The starting design was a 121-residue nanobody that sat against a helix-turn-helix transcriptional regulator from Heliorestis, using its framework as well as its CDR loops. All structures and outcomes here are model predictions, and experiments might show otherwise.

Target sequence: MVNIASRVRDIRINKGIKQADIAEKMGLRHATYNRLETGARRLRAEHIPLIAEALGVTMAQLFGENTVESEETNKS

Starting nanobody: QVQLQESGGGLVQPGGSLRLSCAASGRLDNIDFMSWFRQAPGKEREFVAVAVVRDGSTFYADSVQGRFTVSRDDAKNTVYLQMNSLKPEDTAVYYCAIGDSGLPGRPYDYWGQGTQVTVSA

Backbone model:
């Protein structure tokens, strides 16, 4: 799930949410969450619902065909 | 390098069922997940369901949760969408899509041509 981890990071940044806040909501240490978000630790299916809730997104937003809006439309 | 072919669409009455298939061929080494999308006339294409290849997890859009089931046949590189309790709102062209984990950028790199599903009396 490397592509999903990158998408999670982009959504989190776009919404202005800190990794520490997501980690707390998931019951993880910050370092553990960071490894999930960077791909250094494998995202498991059990993490997906928790991440979606913590980010305030639906599965359609998480798995949708569009890239994170700020990256796709945020050209200088 | 990857080809996707959907099949199984058709005309069905409300409350009926259909099973869609998506056969994948070509270079499949880097496929993370196989997803279903649909596009109704005059609407944007929307996510329906996903099967994660590596661990077999499945996730669904809220509008189809509990009615649709996605599954995969590892031996045939084929993903299925079982659609039950169909409603007129499910009328759309259904597309299969996959992303290549080795390619940066957009989540989905390859799309099928689509199969029409029509739910009407």
């Amino acid at each position: 799930m490397v592509n999903i981890a990158s998408r999670v990071r982009d959504i989190r940044i776009n919404k202005g949410i800190k990794q520490a806040d997501i980690a707390e909501k998931m019951g993880l240490r910050h370092a553990t969450y960071n490894r999930l978000e960077t791909g250094a630790r494998r995202l498991r299916a059990e993490h997906i619902p928790l991440i979606a809730e913590a980010l305030g997104v639906t599965m359609a937003q998480l798995f949708g065909e569009n890239t994170v809006e700020s990256e796709e439309t945020n050209k200088s | 390098q990857v080809q996707l072919q959907e099949s199984g669409g058709g005309l069905v009455q409300p409350g009926g069922s259909l099973r869609l298939s998506c056969a994948a061929s070509g270079r499949l080494d880097n496929i993370d997940f196989m997803s279903w999308f649909r596009q109704a006339p005059g609407k944007e294409r929307e996510f329906v369901a996903v099967a994660v290849v590596r661990d077999g997890s499945t996730f669904y859009a809220d509008s189809v949760q509990g009615r649709f089931t996605v599954s995969r046949d590892d031996a045939k590189n084929t993903v299925y969408l079982q659609m039950n309790s169909l409603k007129p709102e499910d009328t759309a062209v259904y597309y299969c899509a996959i992303g290549d984990s080795g390619l940066p950028g957009r989540p989905y790199d390859y799309w099928g041509q689509g199969t029409q599903v029509t739910v009407s009396a």

Residues are numbered sequentially along each chain, not by an antibody scheme. The binder's F47 (framework), V50 and F59 (both CDR2) covered a nonpolar helical patch made of target A45, I48, M59, A60 and F63, while F33 in CDR1 touched target I4. Framework residues F37, R45 and W111 gathered around target E65 in the loop that follows, with R45 forming a salt bridge. Each round modified the best design so far, called the incumbent, and was compared with it.

Round 1 tried V52I+R54G+R106G, which ranked lower than the start. In CDR2, V52 had touched target M1 and R54 had lain against the like-charged target R42, while R106 in CDR3 had no steady partner. The variant could not be placed reliably, so any benefit of removing the repulsion stayed hidden.

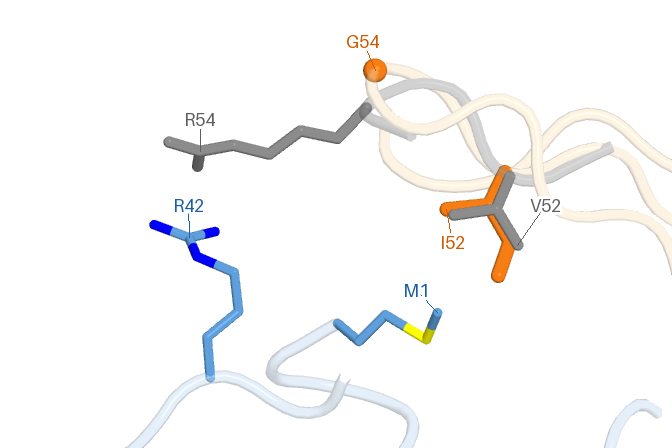
V52I and R54G overlaid on the earlier pose near target M1 and R42, with old side chains gray, new ones orange and target residues blue. The close-ups each come from a single predicted structure, whose polar contacts are dashed; the text follows the consensus of the predictions, so the two can differ.

In round 2, V50S+D100Y was predicted to weaken binding. V50 had rested on target F63, and D100 in CDR3 only grazed target N3. Serine may have offered the ring too little surface, but with two substitutions and no dependable pose, the cause remained open.

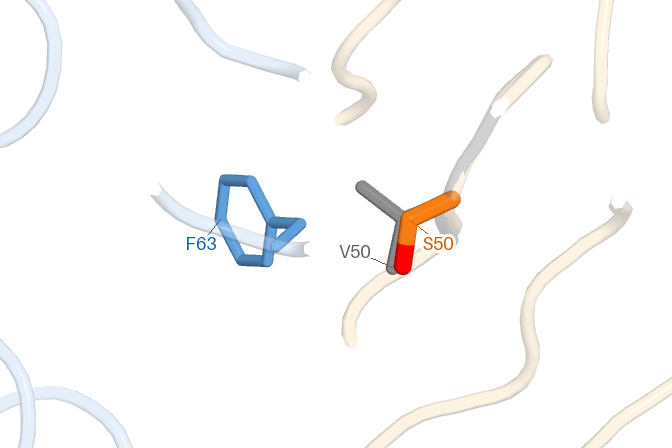
V50S beside target F63, overlaid on the earlier pose.

F59R, alone in round 3, ranked lower. The phenylalanine had lain across target A45, I48, M59 and F63. The variant's position was uncertain, but a charged arginine probably suited this nonpolar patch poorly, since burying a charge without a partner is costly.

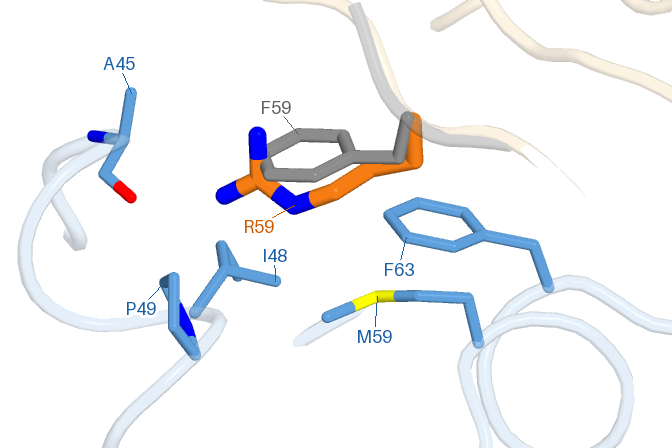
F59R on the earlier pose, with target A45, I48, P49, M59 and F63.

Round 4 made Y108W in CDR3, and predicted binding weakened. The tyrosine had hydrogen-bonded to the backbone of target F63 and lain along F63, G64 and E65. Tryptophan is bulkier and lacks the hydroxyl, either of which might explain why no convincing pose emerged.

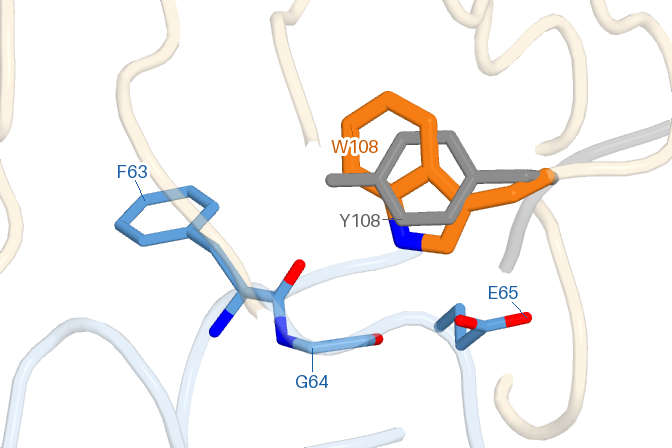
Y108W on the earlier pose, with target F63, G64 and E65.

The round 5 combination, R54G+R106G+P107G, ranked below the incumbent. It removed the side chains with which R54 had met target R42 and P107 had met target E65, and left the pose unresolved. Adjacent glycines, one replacing a rigid proline, may have made CDR3 too flexible.

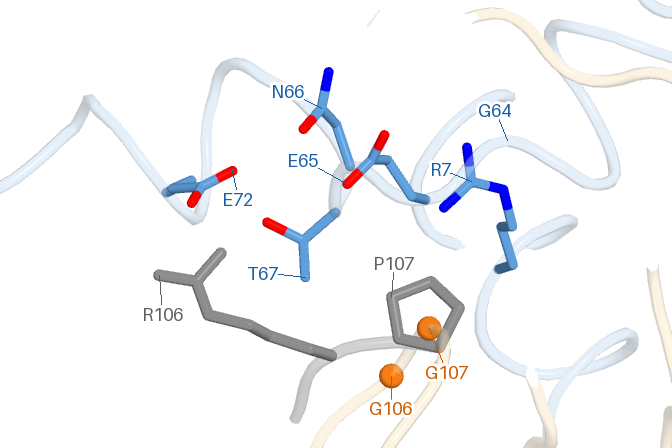
P107G and R106G on the earlier pose, with target R7, G64, E65, N66, T67 and E72.

Round 6 tested V52T, which ranked lower. Threonine keeps valine's shape but exchanges a methyl for a hydroxyl, at a site that had touched target M1. No reliable complex was obtained, though the result suggested a preference for nonpolar surface here.

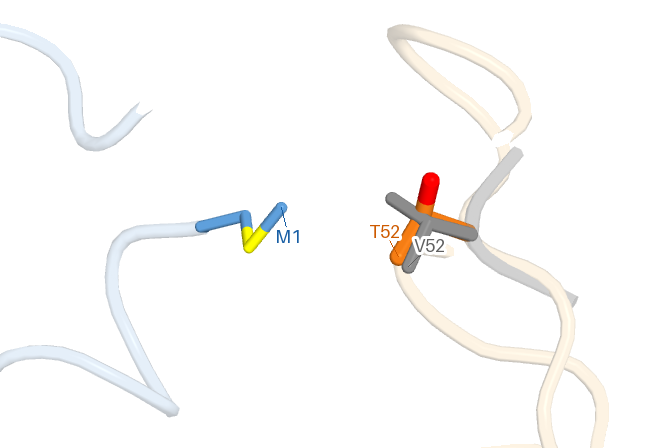
V52T near target M1, overlaid on the earlier pose.

Round 7 tested V52F, which ranked far higher and became the incumbent. Where valine had met only target M1, the ring reached A45 and F63, plausibly covering more of the nonpolar patch. The gain came even though binder R54 now also approached the like-charged target R44.

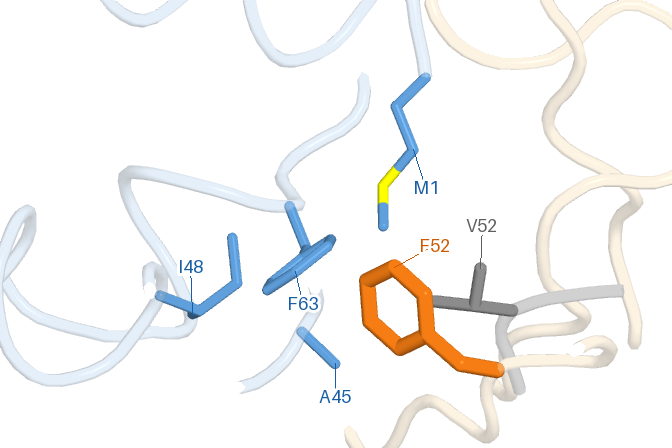
V52F with target M1, A45, I48 and F63.

In round 8, the CDR3 pair L103V+P107L was predicted to strengthen binding and was kept. Proline had touched target E65, whereas leucine lay against N3, I4, R7 and F63. Position 103 only brushed target N3 before and after, and binder F33 lost its contact with I4. The longer reach of L107 was the likelier explanation, although neither substitution was tested alone.

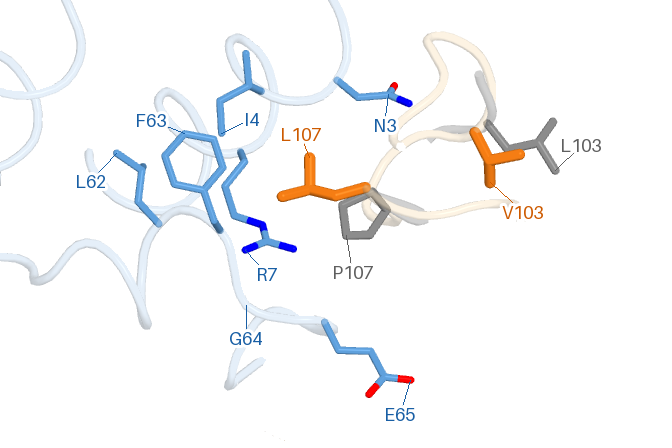
P107L and L103V with target N3, I4, R7, L62, F63, G64 and E65.

D55L+S101H+G102D ranked far lower in round 9. D55 in CDR2 had skimmed target A45, G102 in CDR3 had skimmed target N3, and S101 had no lasting contact. These marginal contacts did not explain so large a drop, and the variant had no trustworthy pose to inspect.

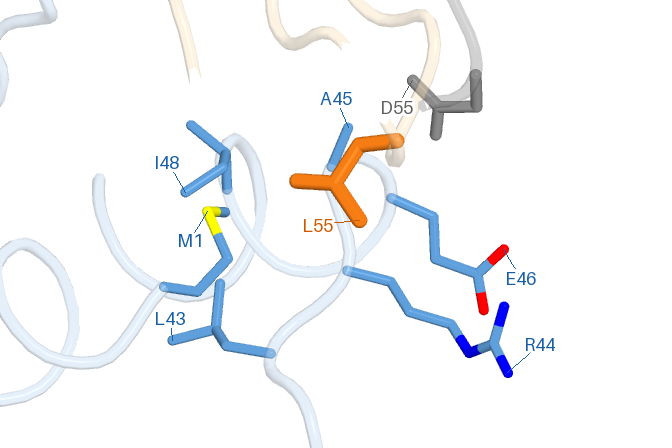
D55L on the earlier pose, with target M1, L43, R44, A45, E46 and I48.

Round 10 combined F52V+R54G, and the design ranked lower. In the incumbent, F52 spanned target M1, A45, I48 and F63, of which valine kept only A45. Glycine ended the contact with target R42, but any relief from charge repulsion apparently fell short of offsetting the lost ring.

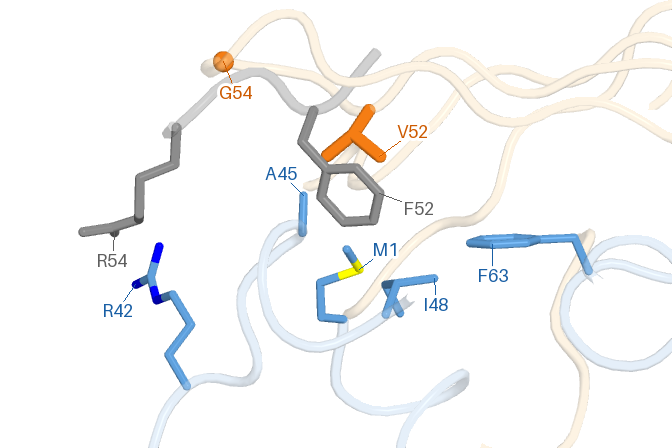
F52V and R54G with target M1, R42, A45, I48 and F63.

With I31V+V50T+G99S, round 11 ranked higher and supplied the next incumbent. T50 stayed against target F63, perhaps because threonine retains the branching that serine lacks. Position 31 in CDR1 still had no steady contact, S99 in CDR3 just reached target N3, and binder Y108 lost its contact with E65. These small shifts did not clearly account for the gain.

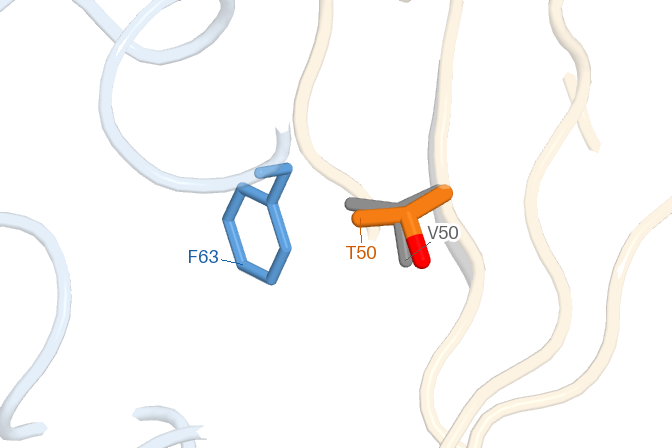
V50T beside target F63.

Round 12 introduced D55L+R106L, which was predicted to weaken binding greatly. D55 had lightly touched target A45, and R106 by now had a backbone hydrogen bond with target N3. Leucine could in principle keep such a bond, so altered loop shape was one possible cause, but the variant could not be positioned with confidence.

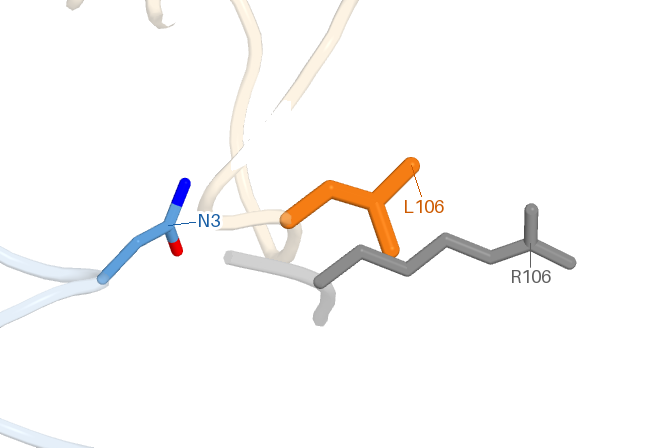
R106L near target N3, overlaid on the earlier pose.

Round 13 made F52V by itself, and it ranked lower. Valine retained target M1 but gave up A45, I48 and F63. Binder D32 and S99 gained hydrogen bonds to target N3, while V103 and R106 lost theirs and L107 parted from target I4. The ring therefore seemed to influence how CDR3 was seated, besides covering the patch.

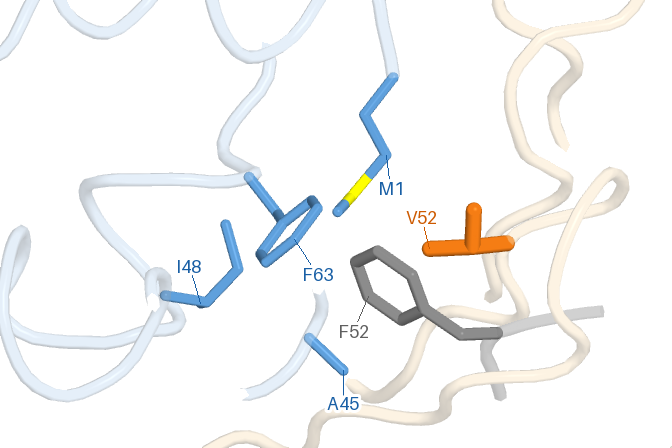
F52V with target M1, A45, I48 and F63.

In round 14, D109S in CDR3 ranked higher and was carried forward. Both side chains only grazed target N3, but binder S101 gained a hydrogen bond to the backbone of target M1, and G105 gained a backbone hydrogen bond with N3. Removing the charge may have helped indirectly, by letting the loop settle against the target's N-terminus.

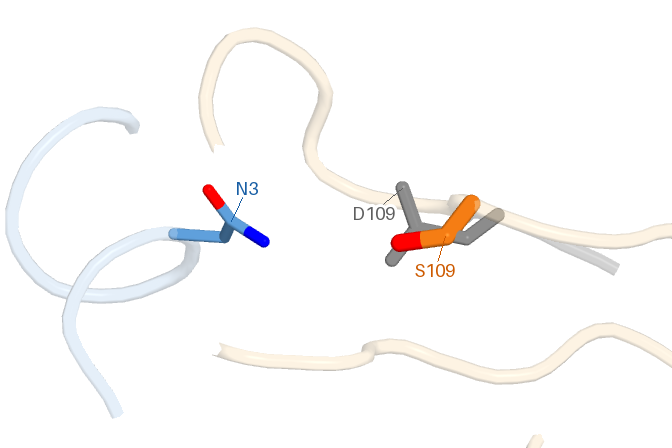
D109S beside target N3.

Round 15 tried F59L, and predicted binding weakened sharply. Leucine still met target A45, I48, M59 and F63 but no longer reached P49. Binder D32 also lost its hydrogen bond and packing with target M1, and F37 lost touch with E65. Being nonpolar was apparently insufficient here, and the broad ring may have helped orient the whole binder.

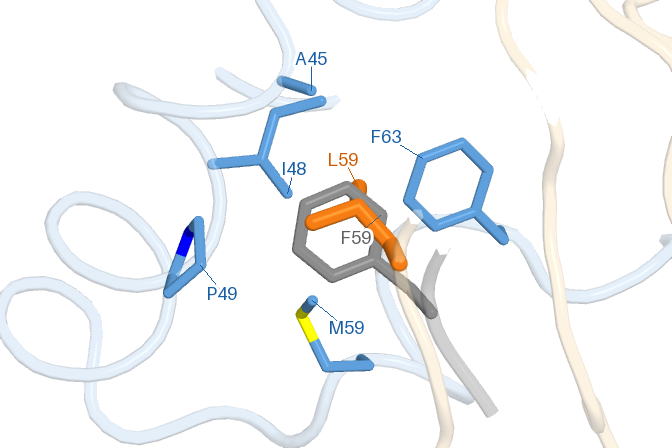
F59L with target A45, I48, P49, M59 and F63.

F59L+S99R+S101V ranked far lower in round 16 and gave no dependable pose. Besides removing the ring at 59, it put a bulky charge where S99 had brushed target N3 and replaced the serine bonded to target M1. Since F59L alone had caused a large drop, the effect of the other two was unclear.

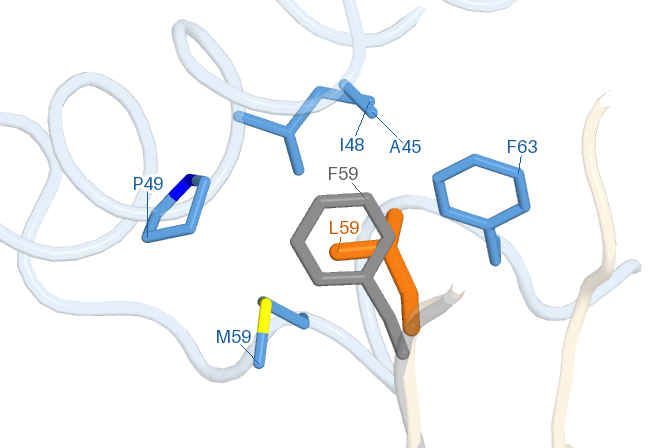
F59L in the triple variant, with target A45, I48, P49, M59 and F63.

Round 17 paired D55V+Y108D, which ranked far below the incumbent. D55 had only skirted target A45, whereas Y108 had both lain against target F63 and bonded to its backbone. A short, charged aspartate probably could not do both, although the pose was uncertain and D55V may have contributed.

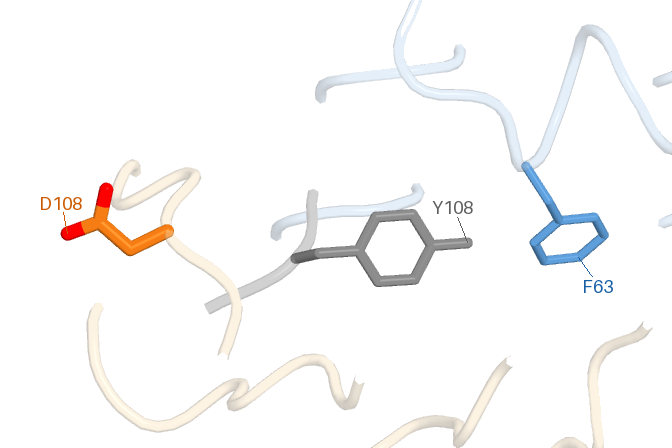
Y108D near target F63, overlaid on the earlier pose.

The best design overall came from round 14 and carried I31V+V50T+V52F+G99S+L103V+P107L+D109S. It ranked far higher than the start, and its interface was predicted with confidence.

Final nanobody: QVQLQESGGGLVQPGGSLRLSCAASGRLDNVDFMSWFRQAPGKEREFVATAFVRDGSTFYADSVQGRFTVSRDDAKNTVYLQMNSLKPEDTAVYYCAISDSGVPGRLYSYWGQGTQVTVSA

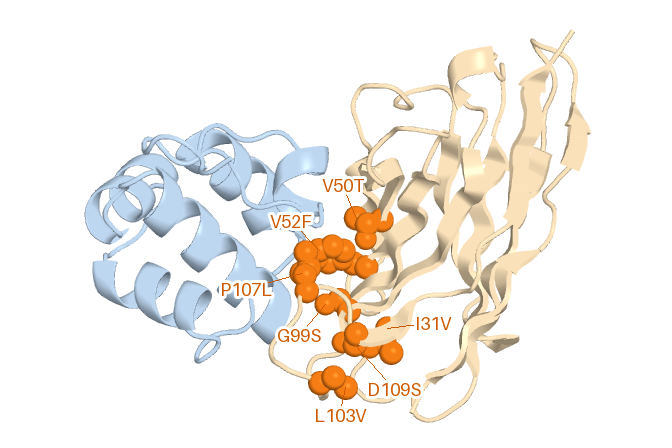
The final complex, with the target pale blue, the binder pale orange and side chains that differ from the start as orange spheres.

The predictions favored aromatic cover for the nonpolar patch around target A45, I48, M59 and F63. The clearest evidence was for phenylalanine at binder positions 52 and 59, where it outranked every smaller or more polar residue tried. Tyrosine was preferred to tryptophan at 108. In the binder's favored arrangement, F33, F47, a branched residue at 50 and leucine at 107 also surrounded target F63, though the choices at 50 and 107 were only tested in combinations.

Around that core, the favored design had CDR3 hydrogen-bonded to target M1 and N3, with serine rather than aspartate at 109. It also kept the framework contacts with target E65, including the salt bridge from R45, a residue that was never varied. The predictions argued against putting charge on the nonpolar patch or shrinking the rings that covered it. More tentatively, because these substitutions always came with others, they argued against glycine at binder positions 54, 106 and 107, and against a nonpolar replacement for D55.